# A minibinder against a RelE/StbE toxin

The starting design was a helical minibinder of 93 residues, set against a bacterial RelE/StbE replicon stabilization toxin.

Target: MIYRIEFAKQAAKQLKALSSQEQQRIKSKIDALVSIPRPDGVVKLSGEEDLYRIRVGDYRIIYSIHDYQLLILVLKIGHRRDVYQ

Starting binder: QSAEEAFDKLMNFASRPSVMKRLENDPKFAKKFALEFKKNVIKKLSKKEIMKLLKRYDKEVALSVLMILMDVFEDFEEAEEKADKSSFSPKAQ

The predicted pose of the binder on its target:
């Protein structure tokens, strides 16, 4: 069984606003979720909603896993807000 | 004020488009918001309770607030990370 990837409208907009190199880097990590939906280093945000966060460079990606529909829904892609903390 | 009332005030504030735009673009403002959230909500409610309350709000606003809290508070993430390691595979034991 292979998961399918969908992007929420705002996540798709966020992805398209990035450079081609960052889009490819982020897409590559998201596509890997098809095989390993909960990769090493993932952070679980909610058990009830099956929400997860992964990091790709300076970006955070929030997604949900819908096991019955075999769906991974990418919900938000955000840049790290303060790299000089 | 109760923790739920403080949660609602902070989320209603964040729901305003001009406020959300500033939260996304001004790190000092976002940090102030997150610290207020910690003082009035996180110290009084569990992460599970906070995640449940977030469902009452617009999903984009809730995810933006959650991302801010994760960026400012590492321990907010680490508590859920422990549960994540056991969720995928059956226990070998």
């Amino acid at each position: 069984m292979i998961y399918r990837i969908e992007f929420a409208k705002q996540a798709a907009k966020q992805l398209k606003a990035l450079s081609s190199q960052e889009q490819q880097r982020i897409k590559s990590k998201i596509d890997a979720l098809v095989s390993i939906p909960r990769p090493d280093g993932v952070v679980k945000l909610s058990g009830e909603e099956d929400l997860y966060r992964i990091r790709v460079g300076d970006y955070r990606i929030i997604y949900s896993i819908h096991d019955y529909q075999l769906l991974i829904l990418v919900l938000k892609i955000g840049h790290r807000r303060d790299v000089y903390q | 004020q109760s923790a739920e009332e403080a949660f609602d005030k902070l989320m209603n504030f964040a729901s305003r488009p001009s406020v959300m735009k500033r939260l996304e673009n001004d790190p000092k403002f976002a940090k102030k918001f997150a610290l207020e959230f910690k003082k009035n909500v996180i110290k009084k409610l569990s992460k599970k309770e906070i995640m449940k309350l977030l469902k009452r709000y617009d999903k984009e606003v809730a995810l933006s607030v959650l991302m801010i809290l994760m960026d400012v508070f590492e321990d907010f993430e680490e508590a859920e990370e422990k549960a994540d390691k056991s969720s995928f595979s059956p226990k070998a034991q």

Binder helix 5 lay across the target's strands, with L63, M67 and M70 all touching target I62. Salt bridges surrounded this patch, including binder K55 to target E48 and E49, D71 to target R60 and R81, and E77 to target R53 and R55.

All structures and binding outcomes here were computed, and none was measured. Each variant was compared with the working design, the best so far. Residues belong to the binder unless labelled as the target's.

## L66Q and E80N

L66 in helix 5 grazed target L45, while E80 in helix 6 had no lasting contact. These replacements presumably made the binder far inferior to the starting design. No reliable pose emerged, perhaps because glutamine disturbed hydrophobic packing.

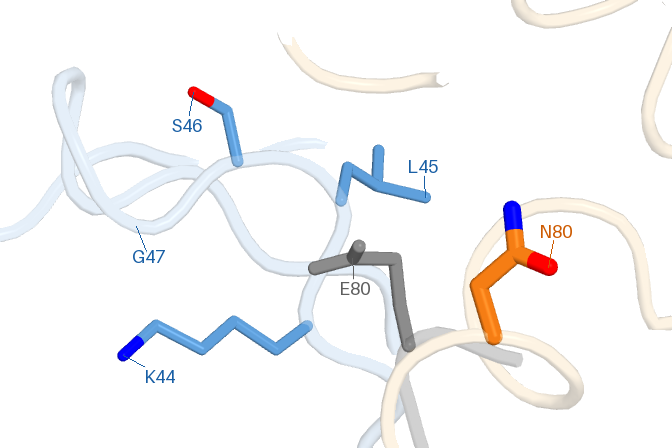
E80N laid onto the earlier pose near target K44, L45 and S46, with the old side chain gray, the new one orange and target residues blue. The close-ups each come from a single predicted structure, whose polar contacts are dashed; only those that persist from model to model count as bonds in the text.

## K47E and K48R

In helix 4, K47 brushed target K44 and L45, and K48 had no steady partner. Predicted binding went down. The binder's placement became uncertain, and such sparse contacts did not explain why.

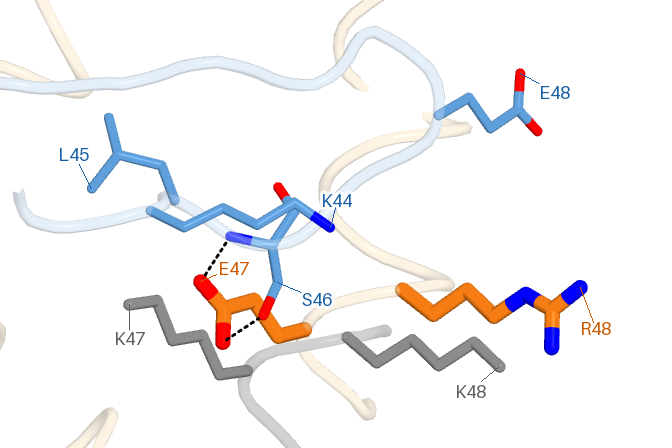
K47E and K48R with target K44, L45, S46 and E48.

## K47Y and D71N

K47 lay at the interface edge, while D71 in helix 5 paired with target R60 and R81. This variant was predicted to bind more tightly and became the working design.

Y47 hydrogen-bonded to the backbone of target L45, and N71 rested against target R80. M67 gained contact with target I77, and E74 a salt bridge to target R55. These gains apparently outweighed the lost bridges at 71, though neither replacement could be credited alone.

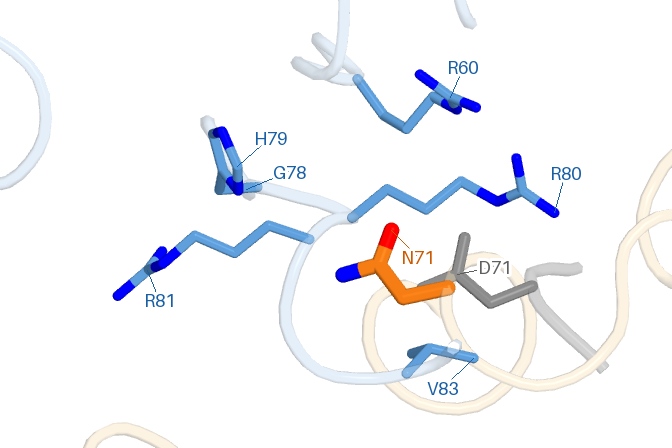
D71N with target R60, H79, R80 and R81.

## M51L and E60H

M51 in helix 4 skimmed target L45 and S46, and E60 in helix 5 now paired with target K76. For target binding, the variant was presumably far inferior to the working design. It found no dependable pose. Histidine removed a complementary charge, but either replacement could have been responsible.

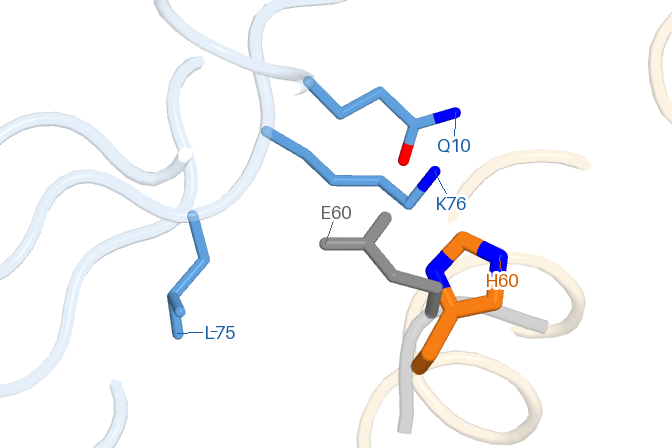
E60H with target Q10, L75 and K76.

## K55I and E60L

K55 in helix 4 formed a salt bridge with target E48, as E60 did with target K76. Computed binding fell. I55 leaned on target E49, L60 scarcely reached target Q10, and E74 lost its bridge to target R55. Greasy side chains probably suited this polar rim poorly.

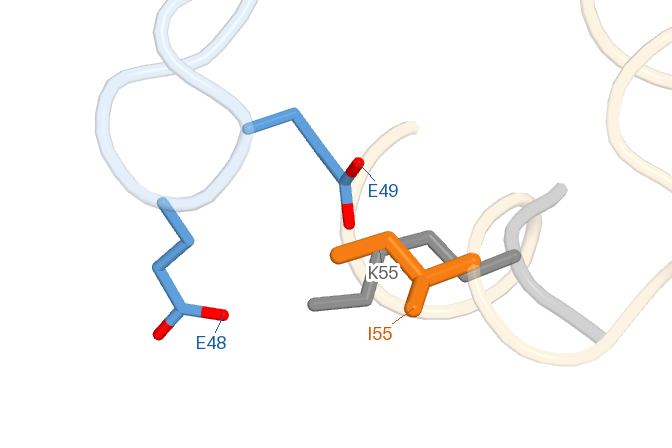
K55I with target E48 and E49.

## M67V and N71Q

M67 nestled among target R60, I62, K76, I77 and G78, while N71 touched target R80. The variant was expected to bind much less tightly. Its pose was unresolved, and short, branched valine plausibly lacked methionine's reach.

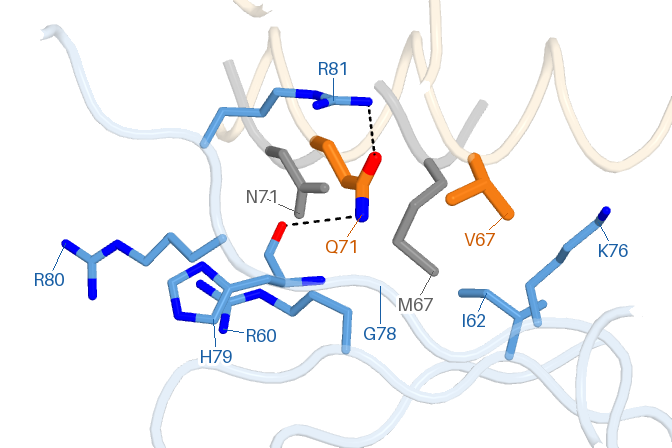
M67V and N71Q with target R60, I62, K76 and R80.

## M67D and N71D

These replacements changed the same central contact and restored the original aspartate beside target R80. They presumably left a far poorer binder, and no convincing pose remained. Since the starting design had accommodated D71, burying a charge at 67 was the likelier problem.

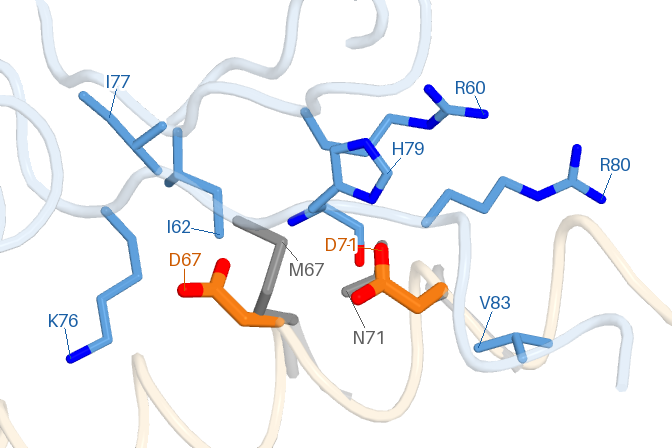
M67D and N71D laid onto the earlier pose, with target R60, I62, K76 and R80.

## N71A and E74S

N71 touched target R80, and the loop residue E74 bridged target R55 and R80. Predicted binding dropped sharply. A71 met target R81, but S74 held no partner, suggesting that small, neutral serine could not serve these arginines.

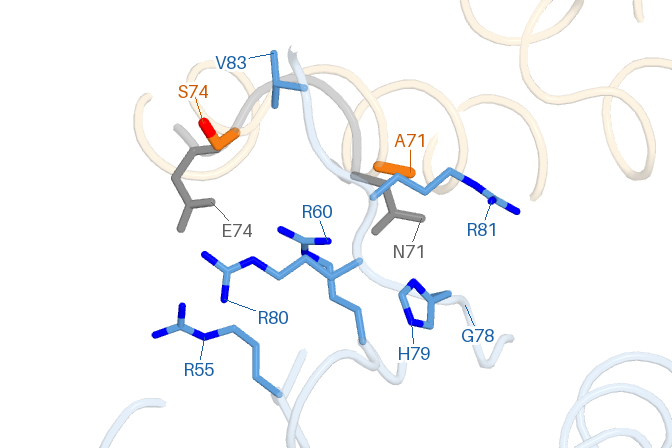
N71A and E74S with target R55, R60, R80 and R81.

## S64Y and V72F

In helix 5, S64 hydrogen-bonded to target K76, and V72 touched target V83. The variant was modelled as binding much less tightly.

Y64 merely lay against target K76, while F72 contacted target R81 and V83. Despite gains elsewhere, N71 lost target R80 and E74 lost its bridge to target R55. The added bulk may have disrupted these polar interactions.

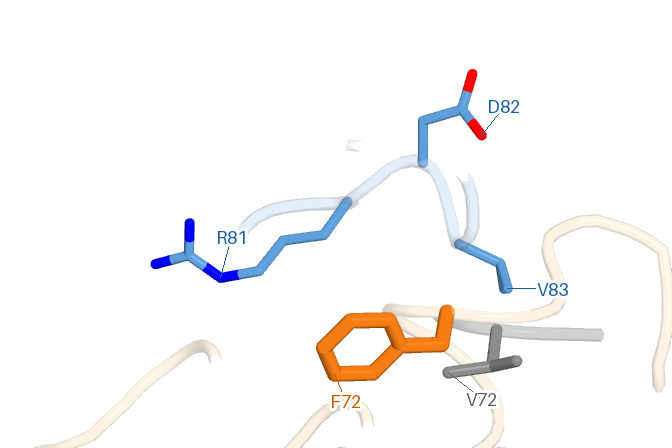
V72F with target R81, D82 and V83.

## S64Y and M70W

S64 supplied that hydrogen bond to target K76, while M70 fitted against target L45, R53 and I62. The replacements presumably made binding far worse. No pose could be trusted, possibly because the rings crowded a closely fitted helix face.

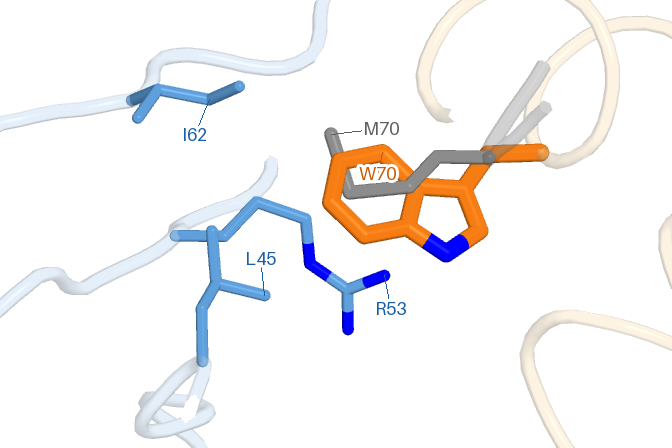
M70W with target L45, R53 and I62.

## K55Y and N71W

K55 paired with target E48, and N71 touched target R80. Expected binding declined. Y55 met target L51, and W71 spread across target G78 to R81, hydrogen-bonding to the backbone of target H79. However, the salt bridge at 55 vanished, M67 lost target I77, and M70 lost target L45. The new contacts seemingly came at the centre's expense.

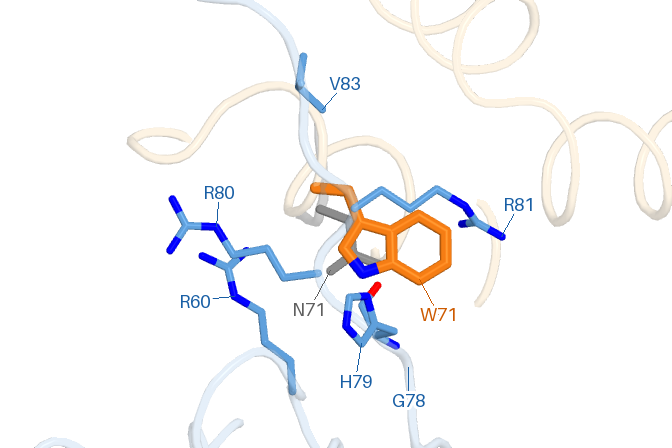
N71W with target G78, H79, R80 and R81.

## E60D and M67H

E60 paired with target K76, and M67 lay over the patch around target I62. This variant was predicted to bind far less tightly and had no well-defined pose. Aspartate preserved the charge, so suspicion fell mainly on histidine, a rigid, polar substitute for methionine.

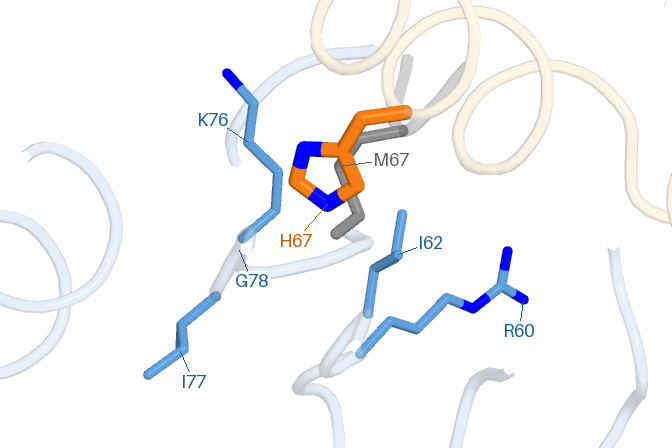
M67H with target R60, I62, K76 and I77.

## P27Y and E78L

P27 in helix 3 touched target D82, and E78 in helix 6 paired with target R53. The result was presumably a weaker binder. The pose shifted, with Y27 only grazing target R81 and L78 only grazing target V43 and L45. Both E77 and residue 78 lost target R53, which may account for the decline.

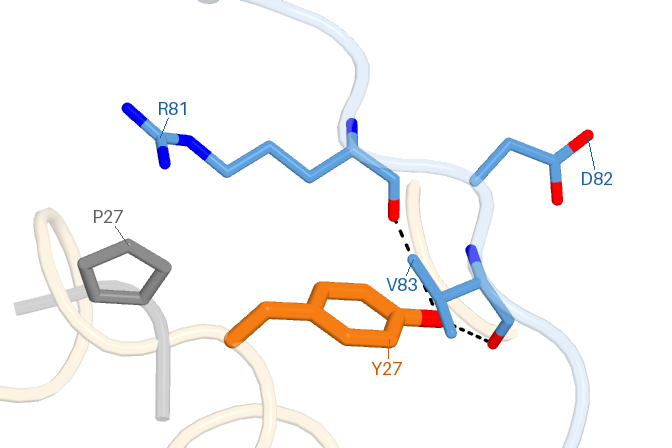
P27Y with target R81, D82 and V83.

## Y47E and N71Q

Y47 hydrogen-bonded to the backbone of target L45, and N71 touched target R80. Computed binding fell steeply, with no credible pose. Each new residue had appeared in another unfavorable pair, so their effects could not be separated.

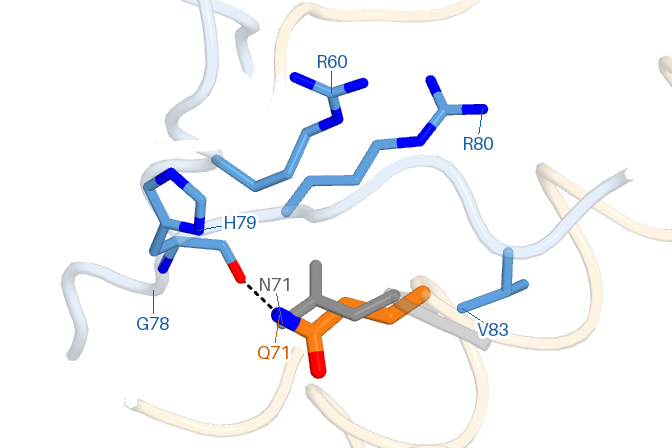
N71Q with target R60, H79 and R80.

## E77P and E81Q

In helix 6, E77 touched target V43 and L45 and bridged target R53 and R55, while E81 had no steady contact. The variant was predicted to bind much more tightly and became the working design.

P77 kept the contacts with target V43 and L45, and Q81 hydrogen-bonded to the backbone of target K44. E74 added a backbone hydrogen bond with target R55, while E78 now bridged target R53 and R55. Proline may have stiffened the start of the helix while its neighbors served the arginines, although the two replacements were never tested apart.

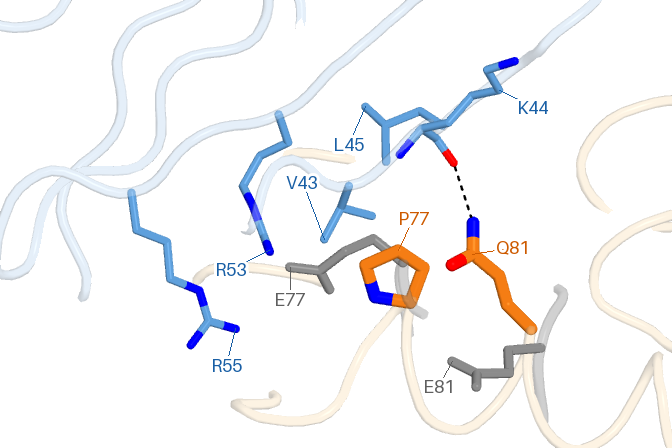
E77P and E81Q with target V43, K44, L45, R53 and R55.

## E24D and K82E

E24 in helix 2 made a backbone hydrogen bond with target R81, and K82 in helix 6 had no regular partner. The variant was presumably on par with the working design, which was retained. D24 brushed target Q10, and E82 stayed free. New contacts with target D82 and V83 may have offset losses at target H79 and R81.

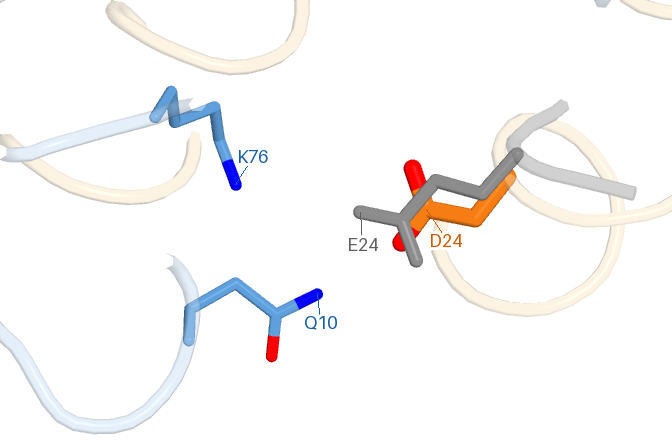
E24D with target Q10 and K76.

## K55E and S64R

K55 paired with target E48, and S64 hydrogen-bonded to target K76. Predicted binding went down heavily. The complex had no reliable arrangement, probably because both replacements set like charges together.

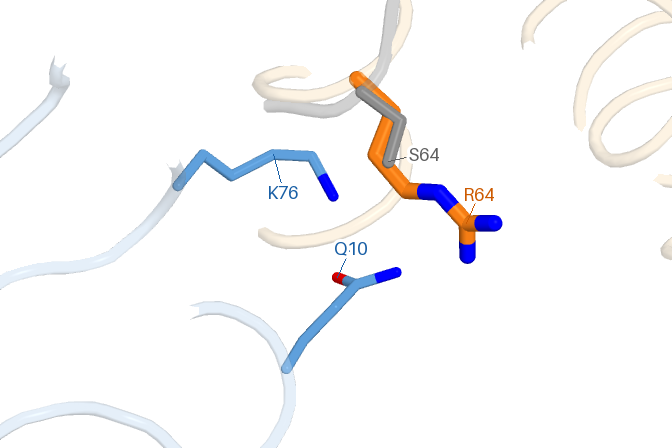
S64R with target Q10 and K76.

## M51I and E60S

M51 lightly touched target L45 and S46, and E60 bridged target K76. The variant was expected to bind about as tightly as the working design, and was not adopted. I51 kept the light contacts, while S60 just reached target Q10 and K76. That salt bridge therefore appeared dispensable here.

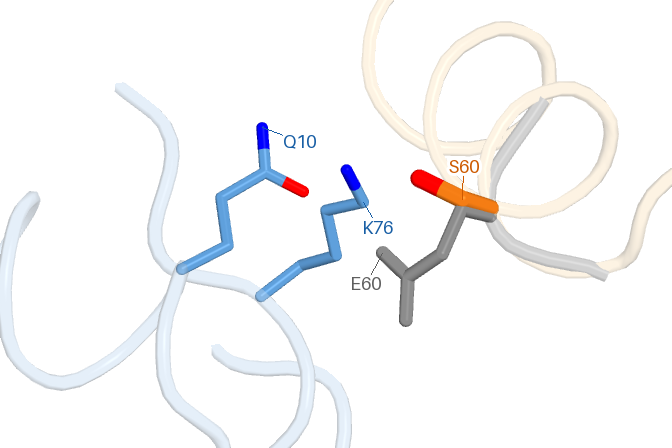
E60S with target Q10 and K76.

## L63Y and E78Y

L63 in helix 5 sat against target L51, L75 and K76, while E78 touched target V43 and bridged target R53 and R55. The replacements presumably made a far inferior binder. Y63 kept the same partners, but Y78 had none, pointing to the lost salt bridges as a likely cause.

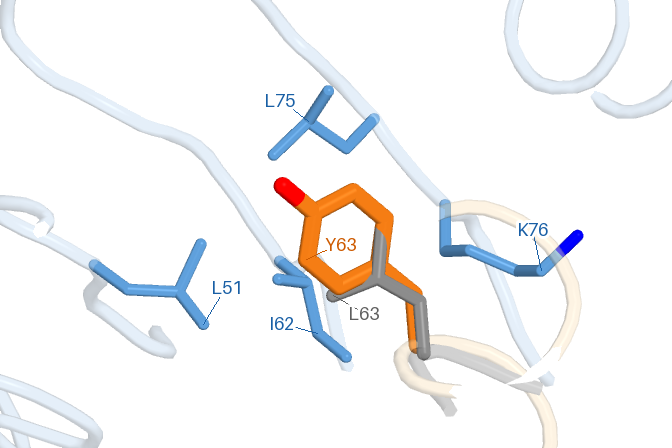
L63Y with target L51, I62, L75 and K76.

## The resulting design

The best design carried K47Y, D71N, E77P and E81Q. It had a confidently modelled interface and was predicted to bind far better than the start.

Final binder: QSAEEAFDKLMNFASRPSVMKRLENDPKFAKKFALEFKKNVIKKLSYKEIMKLLKRYDKEVALSVLMILMNVFEDFPEAEQKADKSSFSPKAQ

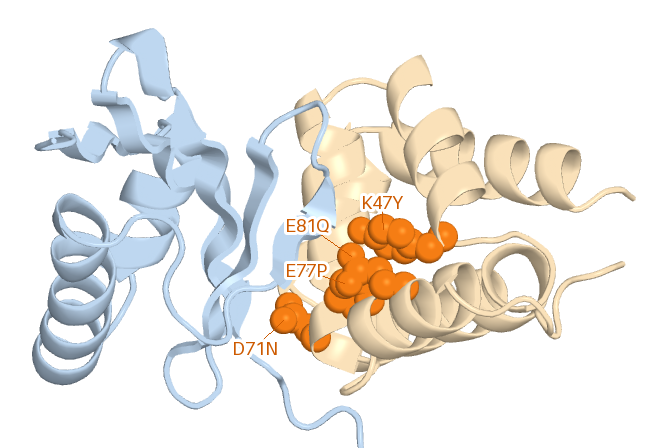
The whole final complex, with the target pale blue, the binder pale orange and side chains differing from the start as orange spheres.

## What this target wants from a binder

Because replacements came in pairs, preferences at single positions remained inferences. The predictions favored a centre of non-aromatic hydrophobic side chains, L63, M67 and M70, over target L45, L51, I62 and L75. Around it they favored acidic E74 and E78 facing the target's arginines, basic K55 facing target E48, and small, polar S64 beside target K76.

At the edges, the favored residues were Y47, N71 and Q81, each hydrogen-bonded to target backbone, and compact P77 against target V43 and L45. Positions 24, 51, 60 and 82 tolerated some change.

The predictions argued against short or polar residues at 67, bulky ones at 64 and 70, loss of the acids at 74 and 78, and like charges facing each other.